User: The target is a phosphoesterase from Pseudonocardiaceae, or possibly one domain of it: MKLGILADAHGNLAAFERALTELADEADEVLVAGDAFSDHRFSNEIVKLIRCAGAHYVLGNHELSFLSPANARARESSRVSRLELDFVSRAPTELRVRLGGMRVLMVHGSPWPPYGRYLDPGSPEFDHADELDADLVVLGHTHLPMARRVRGTLVVNPGSVGMSDQPGLGDSVGYALADTGSGEVSFRTFPNPRRAS

The starting design is a 90-residue minibinder: MSKKKFTEEEIKELPEKVARKIYIAVFKWKRRYPNSPSSKELLEVALFLHKFFVRKELEKNKDKMTPGQIDLFRKFAEELFDKALEEISR

The two are predicted to dock like this:
């Protein structure tokens, strides 16, 4: 089974649409590891794509901030779809699902407390990833692509599909493909349509 | 850019590709939400995916199409969508 893995779109609709269109040809399931939009600019379009495509979705820190009391006025805007807001409000912060024989754990920031922290690719916490009762761990948040294998547990961060804001990545955005049969992970990148290079 | 436009058979293949993508995506959606697909929700999802994939296919191929071929693509896409919706609704 091939899994398309996206994270951190941050309202970049053109990039998200391209990734989802490419994955429609190659992936059996799609995983979205949070931050689909920015916390004060809800994206009806990205949320509708996630919902209508039947993607697996967890809330990132931007979704949680948007749902907080501090953003009550932003949520009441007539520009925000009630249907799409309801979908986001029901989404989990952690997802456990079996896909293609793999036990998948998906979170946005960290599977360990504090759950909202950044786990860079070199983080020593990943040395314990095999203790998470999962075959595949998916996260985002750092905007840094990563694939690590820890004693039979595969850890994947697809990087950001919408933000080209990390040093050494230029203007590239992208997503990951994981094969649950082989355990192989590939990263797909393309120029960020939001920024001229 | 190629000067050659699509043939009539090639124009028919593009709507078939769109219809297959819609069928697969709606099937995945029904599997994700097995307890609640009302006929209205199913129609909304199918129509949204149809509009999305038709637009993306046109954006990709518009430079290879005459205005008449674009009209033909839209016509065939609508015909195949109606058929796919009947199959999905069973």
């Amino acid at each position: 089974m091939k899994l398309g893995i996206l994270a951190d779109a941050h309202g970049n609709l053109a990039a998200f649409e391209r990734a989802l269109t490419e994955l429609a040809d190659e992936a059996d399931e799609v995983l979205v590891a949070g931050d689909a939009f920015s916390d004060h600019r809800f994206s009806n379009e990205i949320v509708k794509l996630i919902r209508c495509a039947g993607a697996h979705y967890v809330l990132g820190n931007h979704e949680l901030s948007f749902l907080s009391p501090a953003n009550a006025r932003a949520r009441e805007s007539s520009r925000v779809s009630r249907l799409e807001l309801d979908f986001v409000s029901r989404a989990p912060t952690e997802l456990r699902v079996r896909l293609g024989g793999m036990r998948v754990l998906m979170v946005h920031g960290s599977p360990w407390p504090p759950y909202g922290r950044y786990l860079d690719p070199g983080s020593p916490e990943f040395d314990h990833a095999d203790e998470l009762d999962a075959d595949l761990v998916v996260l985002g948040h750092t905007h840094l692509p990563m694939a690590r294998r820890v004693r039979g547990t595969l850890v994947v961060n697809p990087g950001s599909v919408g933000m080209s804001d990390q040093p050494g990545l230029g203007d590239s955005v992208g997503y990951a493909l994981a094969d649950t049969g082989s355990g192989e992970v590939s990263f797909r990148t393309f120029p960020n349509p939001r920024r001229a290079s | 850019m190629s000067k050659k436009k699509f043939t009539e058979e090639e124009i028919k293949e593009l709507p078939e590709k769109v219809a297959r993508k819609i069928y697969i995506a709606v099937f995945k959606w029904k599997r994700r939400y097995p307890n609640s697909p009302s006929s209205k929700e199913l129609l909304e999802v199918a129509l949204f995916l149809h509009k999305f994939f038709v637009r993306k296919e046109l954006e990709k191929n518009k430079d290879k199409m005459t205005p008449g071929q674009i009209d033909l693509f839209r016509k065939f896409a609508e015909e195949l969508f109606d058929k796919a919706l009947e199959e999905i609704s069973r």

Where does it sit?

Expert: Its first two helices lie against helical stretches of the target, from E17 to D25 and from K48 to A53. The site extends to the target's loop residues A27, D28 and G54 to H56, and to E29 on a strand. All structures and effects on binding here are computed rather than measured.

User: Call the best design so far the parent. What happens when the binder changes from Y to D at position 33?

Expert: That swap is predicted to destabilize the complex severely. The parent's Y33, in a loop, only grazes target R51, G54 and F87, yet the mutant has no reliable placement on the target. Such faint contacts do not explain the loss. The parent stays.

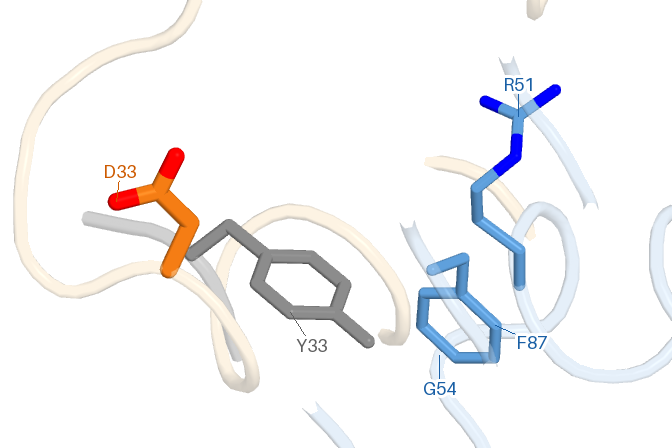
Y to D at position 33, overlaid on the parent's pose near target R51, G54 and F87, with the old side chain gray, the new one orange and target residues blue. These views use one predicted model apiece and draw its polar contacts as dashes; only those that persist from model to model count as bonds in the text.

User: What about R to K at position 32, with E to P at position 44?

Expert: The pair is predicted to destabilize the complex greatly, and is dropped. Binder R32, on the first helix, rests against target G54 and H56 and hydrogen-bonds to H56. E44, on the second, has no lasting target contact. The mutant's placement is uncertain. Lysine may miss arginine's hydrogen bond, or proline may disrupt the helix.

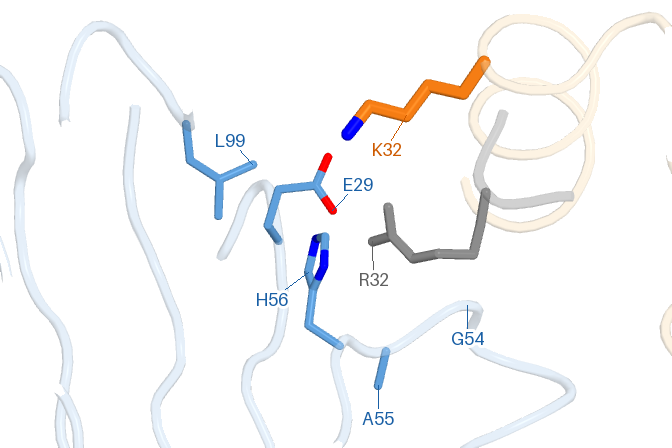
R to K at position 32, overlaid on the parent's pose near target E29, G54 and H56.

User: And W to E at position 29, with E to L at position 44?

Expert: These are predicted to destabilize the complex sharply, leaving no dependable binding arrangement, so the parent stands. Binder W29, on the first helix, covers target C52, and a charged glutamate plausibly suits that nonpolar contact poorly. The swap at position 44 could also contribute.

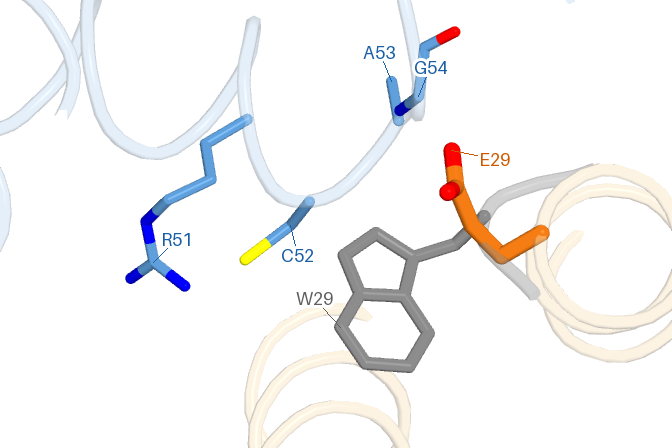
W to E at position 29, overlaid on the parent's pose near target R51, C52 and G54.

User: How does Y to S at position 33 fare, with R to Y at position 55?

Expert: The mutant is predicted to destabilize the complex heavily and is set aside. Binder R55, on the second helix, forms a salt bridge with target E17, which neutral tyrosine cannot do. But the loop also loses Y33, and with the docking unresolved, neither swap can be singled out.

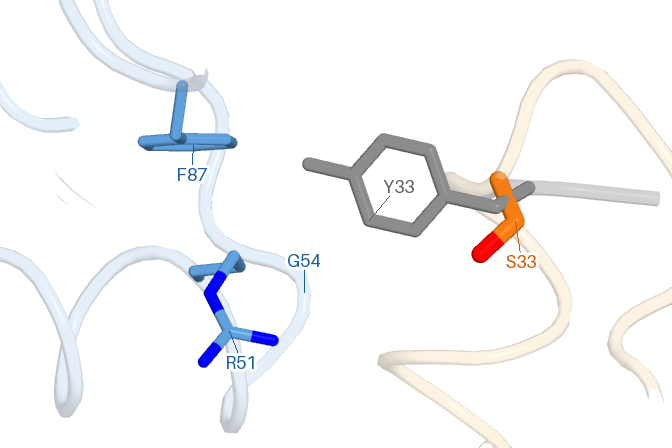
Y to S at position 33, overlaid on the parent's pose near target R51, G54 and F87.

User: What does W to F at position 29 do?

Expert: It is predicted to stabilize the complex, and becomes the parent. Where tryptophan lay against target C52, phenylalanine lies against R51. Binder K17 and K60 gain salt bridges to target D25, while binder K28 loses its hydrogen bond to the backbone of target A27 and its packing against D28. The smaller ring may let the binder settle differently while keeping this spot nonpolar.

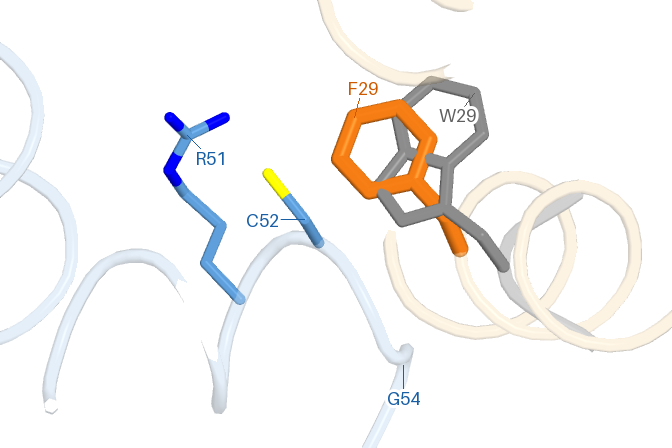
W to F at position 29, beside target R51, C52 and G54.

User: What about K to R at position 56?

Expert: This swap is predicted to destabilize the complex substantially, so it is not kept. Binder K56, on the second helix, forms a salt bridge with target E17 and leans on T21. Arginine touches both and hydrogen-bonds to T21, but the bridge disappears, as does that between binder K17 and target D25. Its broader tip may fit awkwardly despite carrying the same charge.

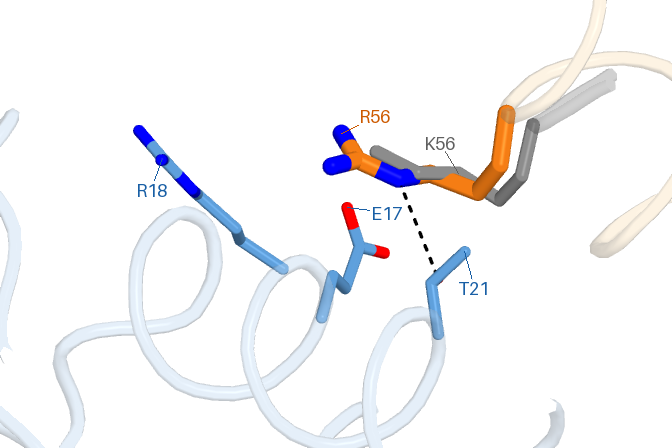
K to R at position 56, beside target E17, R18 and T21.

User: And R to Q at position 32, with F to W at position 48?

Expert: Together they are predicted to destabilize the complex severely, and the parent remains. Binder F48, on the second helix, nestles against target K48, L49 and C52, while R32 supplies the hydrogen bond to target H56. The mutant finds no trustworthy position. Tryptophan could crowd that patch, or glutamine could fall short of H56.

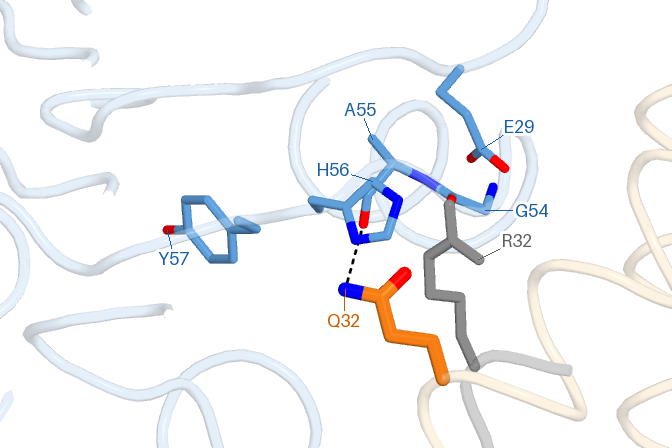
R to Q at position 32, with target E29, G54 and H56.

User: What comes of F to L at position 53?

Expert: It is predicted to destabilize the complex greatly and is discarded. Binder F53, on the second helix, sits against target A24, whereas the mutant cannot be placed with confidence. Leucine is also hydrophobic, so the ring's reach or flat shape probably matters beside so small a target residue.

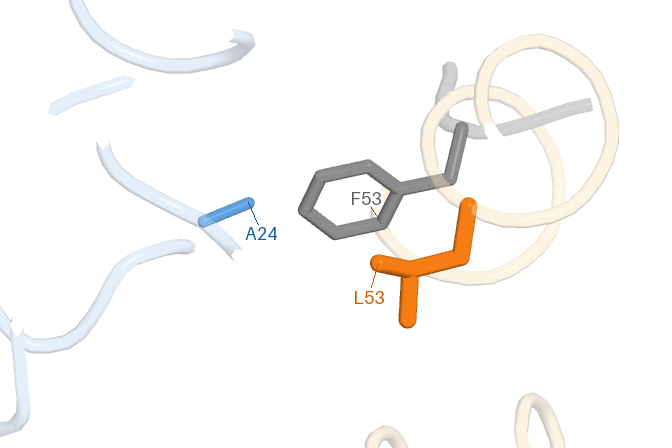
F to L at position 53, with target A24.

User: And I to L at position 24?

Expert: This one is predicted to stabilize the complex and is carried forward. Neither residue at this position on the binder's first helix keeps a contact with the target, so the contacts offer no explanation. Leucine generally favors helices more than isoleucine does, which might help indirectly.

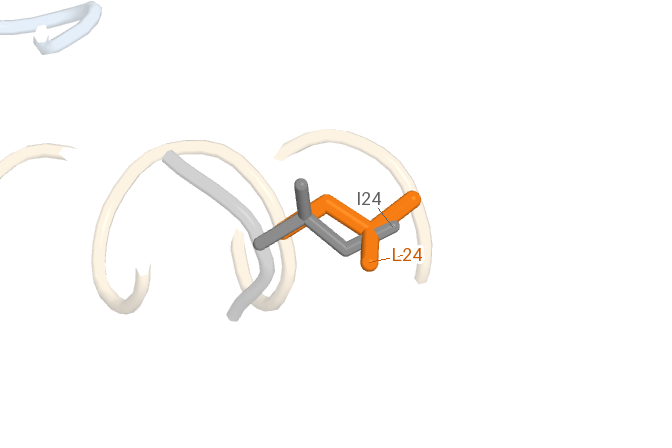
I to L at position 24, with no target residue close enough to draw.

User: What about F to L at position 52?

Expert: The swap is predicted to destabilize the complex sharply, leaving the parent in place. Binder F52, on the second helix, touches target E17 and L49, spanning both helical stretches of the site. With leucine, no convincing arrangement emerges, perhaps because it cannot cover that gap.

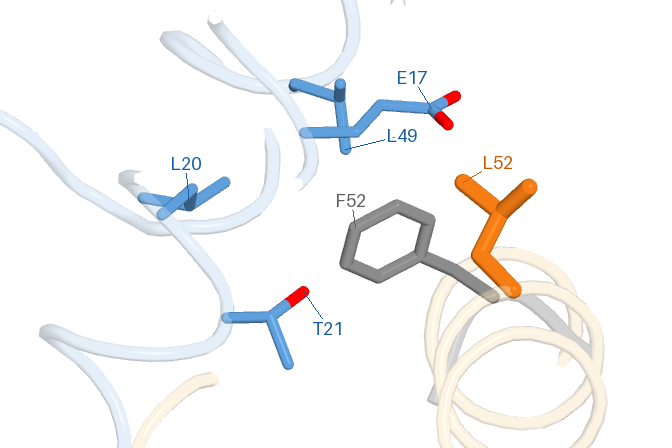
F to L at position 52, overlaid on the parent's pose near target E17, L20, T21 and L49.

User: How about A to F at position 25, with D to E at position 82?

Expert: The combination is predicted to destabilize the complex heavily and is dropped. Binder A25, on the first helix, just brushes target C52 and A53, while D82, on the third, has no lasting target contact. The mutant's docking is uncertain. A ring may crowd the interface, though the swaps cannot be separated here.

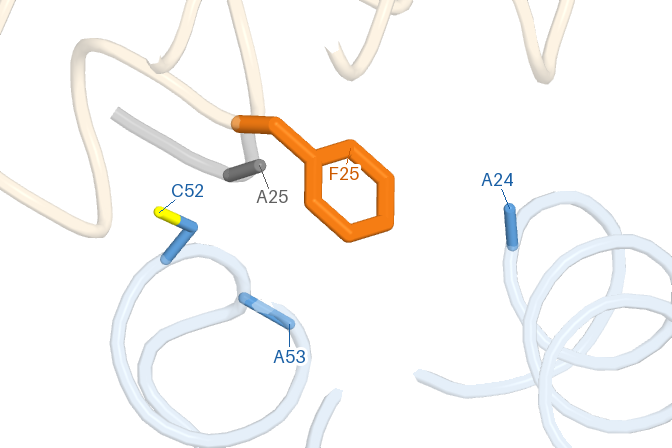
A to F at position 25, with target A24, C52 and A53.

User: And F to A at position 48, with F to W at position 53?

Expert: They are predicted to destabilize the complex severely, with no reliable placement, so the parent stays. Alanine removes the ring that covers target K48, L49 and C52, and tryptophan enlarges the one beside target A24. Either a cavity or crowding could be responsible.

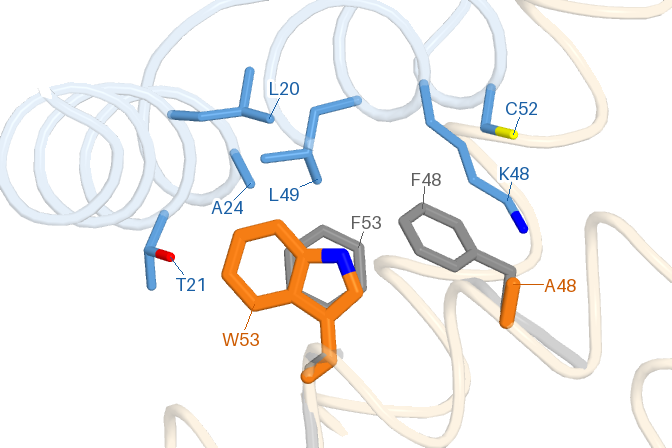
F to A at position 48 and F to W at position 53, overlaid on the parent's pose near target A24, K48, L49 and C52.

User: What happens with K to M at position 56 and E to A at position 57?

Expert: This mutant is predicted to stabilize the complex and becomes the parent. Methionine gives up the salt bridge to target E17 but lies against both E17 and T21, and binder F52 gains contact with target L20. Position 57 has no steady target contact before or after. Given arginine's result, a slender side chain may matter more than charge at position 56, although the helix-friendly alanine could share the credit.

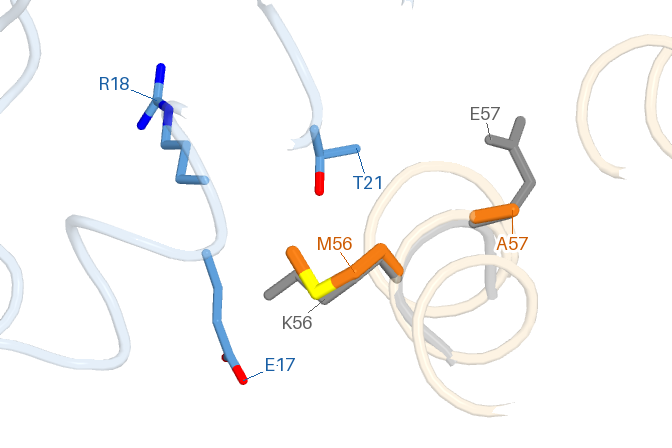
K to M at position 56 and E to A at position 57, near target E17, R18 and T21.

User: What about I to V at position 11, with R to A at position 32?

Expert: The pair is predicted to destabilize the complex and is not kept. Alanine loses R32's contacts with target G54 and H56, including the hydrogen bond. That is the likelier cause, since binder position 11, on the first helix, has no lasting target contact with either residue, but it is not isolated.

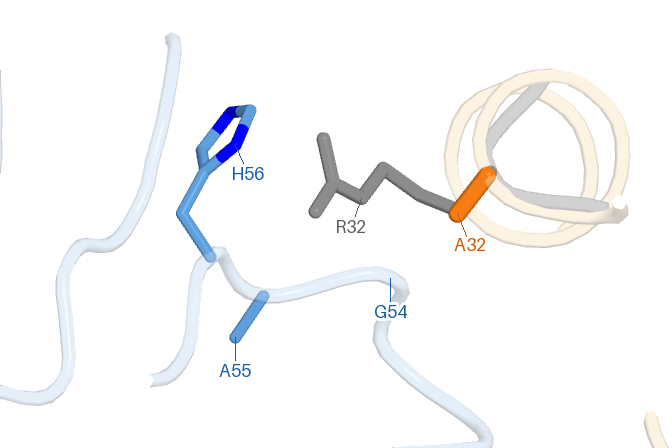
R to A at position 32, beside target G54, A55 and H56.

User: And K to R at position 17, with K to M at position 60?

Expert: These swaps are predicted to stabilize the complex, and both are carried forward. In this parent, binder K17 no longer holds a target contact and K60 only skims target D25. In the mutant, R17 on the first helix brushes D25, M60 on the second settles against target T21, and binder K21 gains packing against D25. Extra nonpolar cover for T21 may help, but either swap could be responsible.

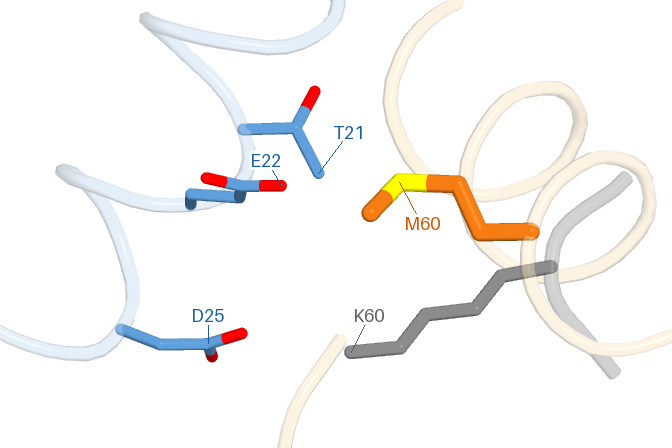
K to M at position 60, beside target T21, E22 and D25.

User: What does R to G at position 55 do?

Expert: It is predicted to destabilize the complex greatly, so the parent is retained. Glycine removes the salt bridge to target E17, and the binder's position becomes uncertain. Both replacements of R55 remove its charge, which suggests the bridge matters, though glycine may also loosen the helix.

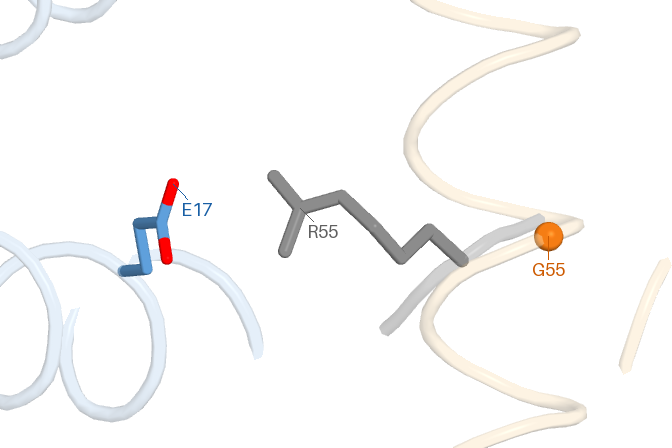
R to G at position 55, overlaid on the parent's pose near target E17.

User: And K to M at position 21?

Expert: That swap is predicted to destabilize the complex sharply and is discarded. Binder K21, on the first helix, lies along target A24 and D25 and forms a salt bridge with D25. The mutant has no credible placement. Methionine has a similar length but no charge, so the salt bridge is probably the key loss.

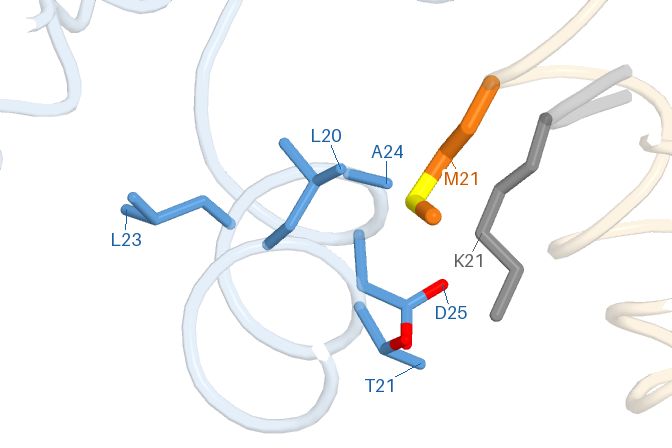
K to M at position 21, overlaid on the parent's pose near target T21, A24 and D25.

User: What about A to F at position 25 by itself?

Expert: Alone it is predicted to destabilize the complex, and the parent stays. Alanine lightly touches target C52 and A53, whereas phenylalanine presses against A24 and A53. Binder Y33 gains contact with target F87, but binder K21 loses packing against target D25, and binder K28 against target G54. The ring may push its neighbors out of place. The loss is milder than with D to E at position 82 included, but the parent also differs.

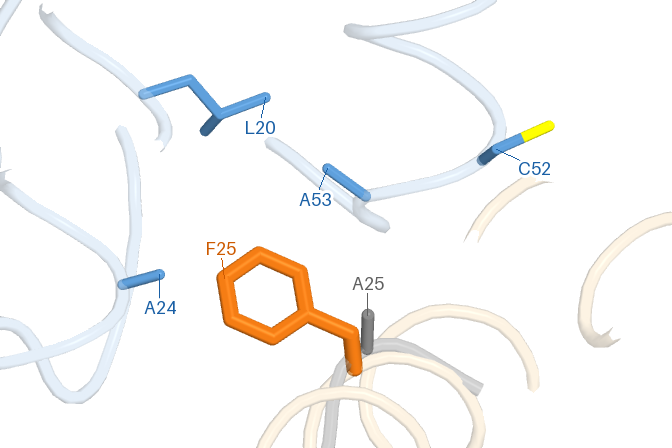
A to F at position 25, beside target L20, A24, C52 and A53.

User: Which design is best overall, and what does this target want?

Expert: The best carries binder R17, L24, F29, M56, A57 and M60. It is predicted to stabilize the complex greatly relative to the start, with a confidently modelled interface: MSKKKFTEEEIKELPERVARKIYLAVFKFKRRYPNSPSSKELLEVALFLHKFFVRMALEMNKDKMTPGQIDLFRKFAEELFDKALEEISR

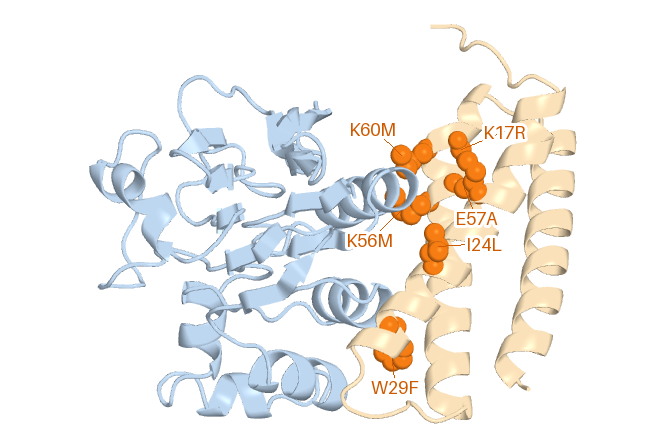
The final complex, with the target pale blue, the binder pale orange and side chains that differ from the start as orange spheres.

The predictions favor an aromatic center. Binder F48, F52 and F53, alongside V45 and L49, cover target L49, C52 and A24, and binder F29 meets target R51 and C52. Phenylalanine is preferred to tryptophan at position 29 and to leucine at 52 and 53. The evidence for F48 comes only from paired swaps.

Around that center, they favor positive side chains: binder K21 for target D25, R55 for target E17 and, less certainly, R32 for its hydrogen bond to target H56. Binder R31 pairs with target E29 and binder K28 hydrogen-bonds to the backbone of target D28, though neither is tested. Near target T21, they favor methionine at binder positions 56 and 60, each introduced with another swap.

Away from the contacts, they favor leucine at binder position 24. They disfavor a bulky ring at 25, aspartate in place of Y33, arginine at 56, and losing the charge at 21 or 55.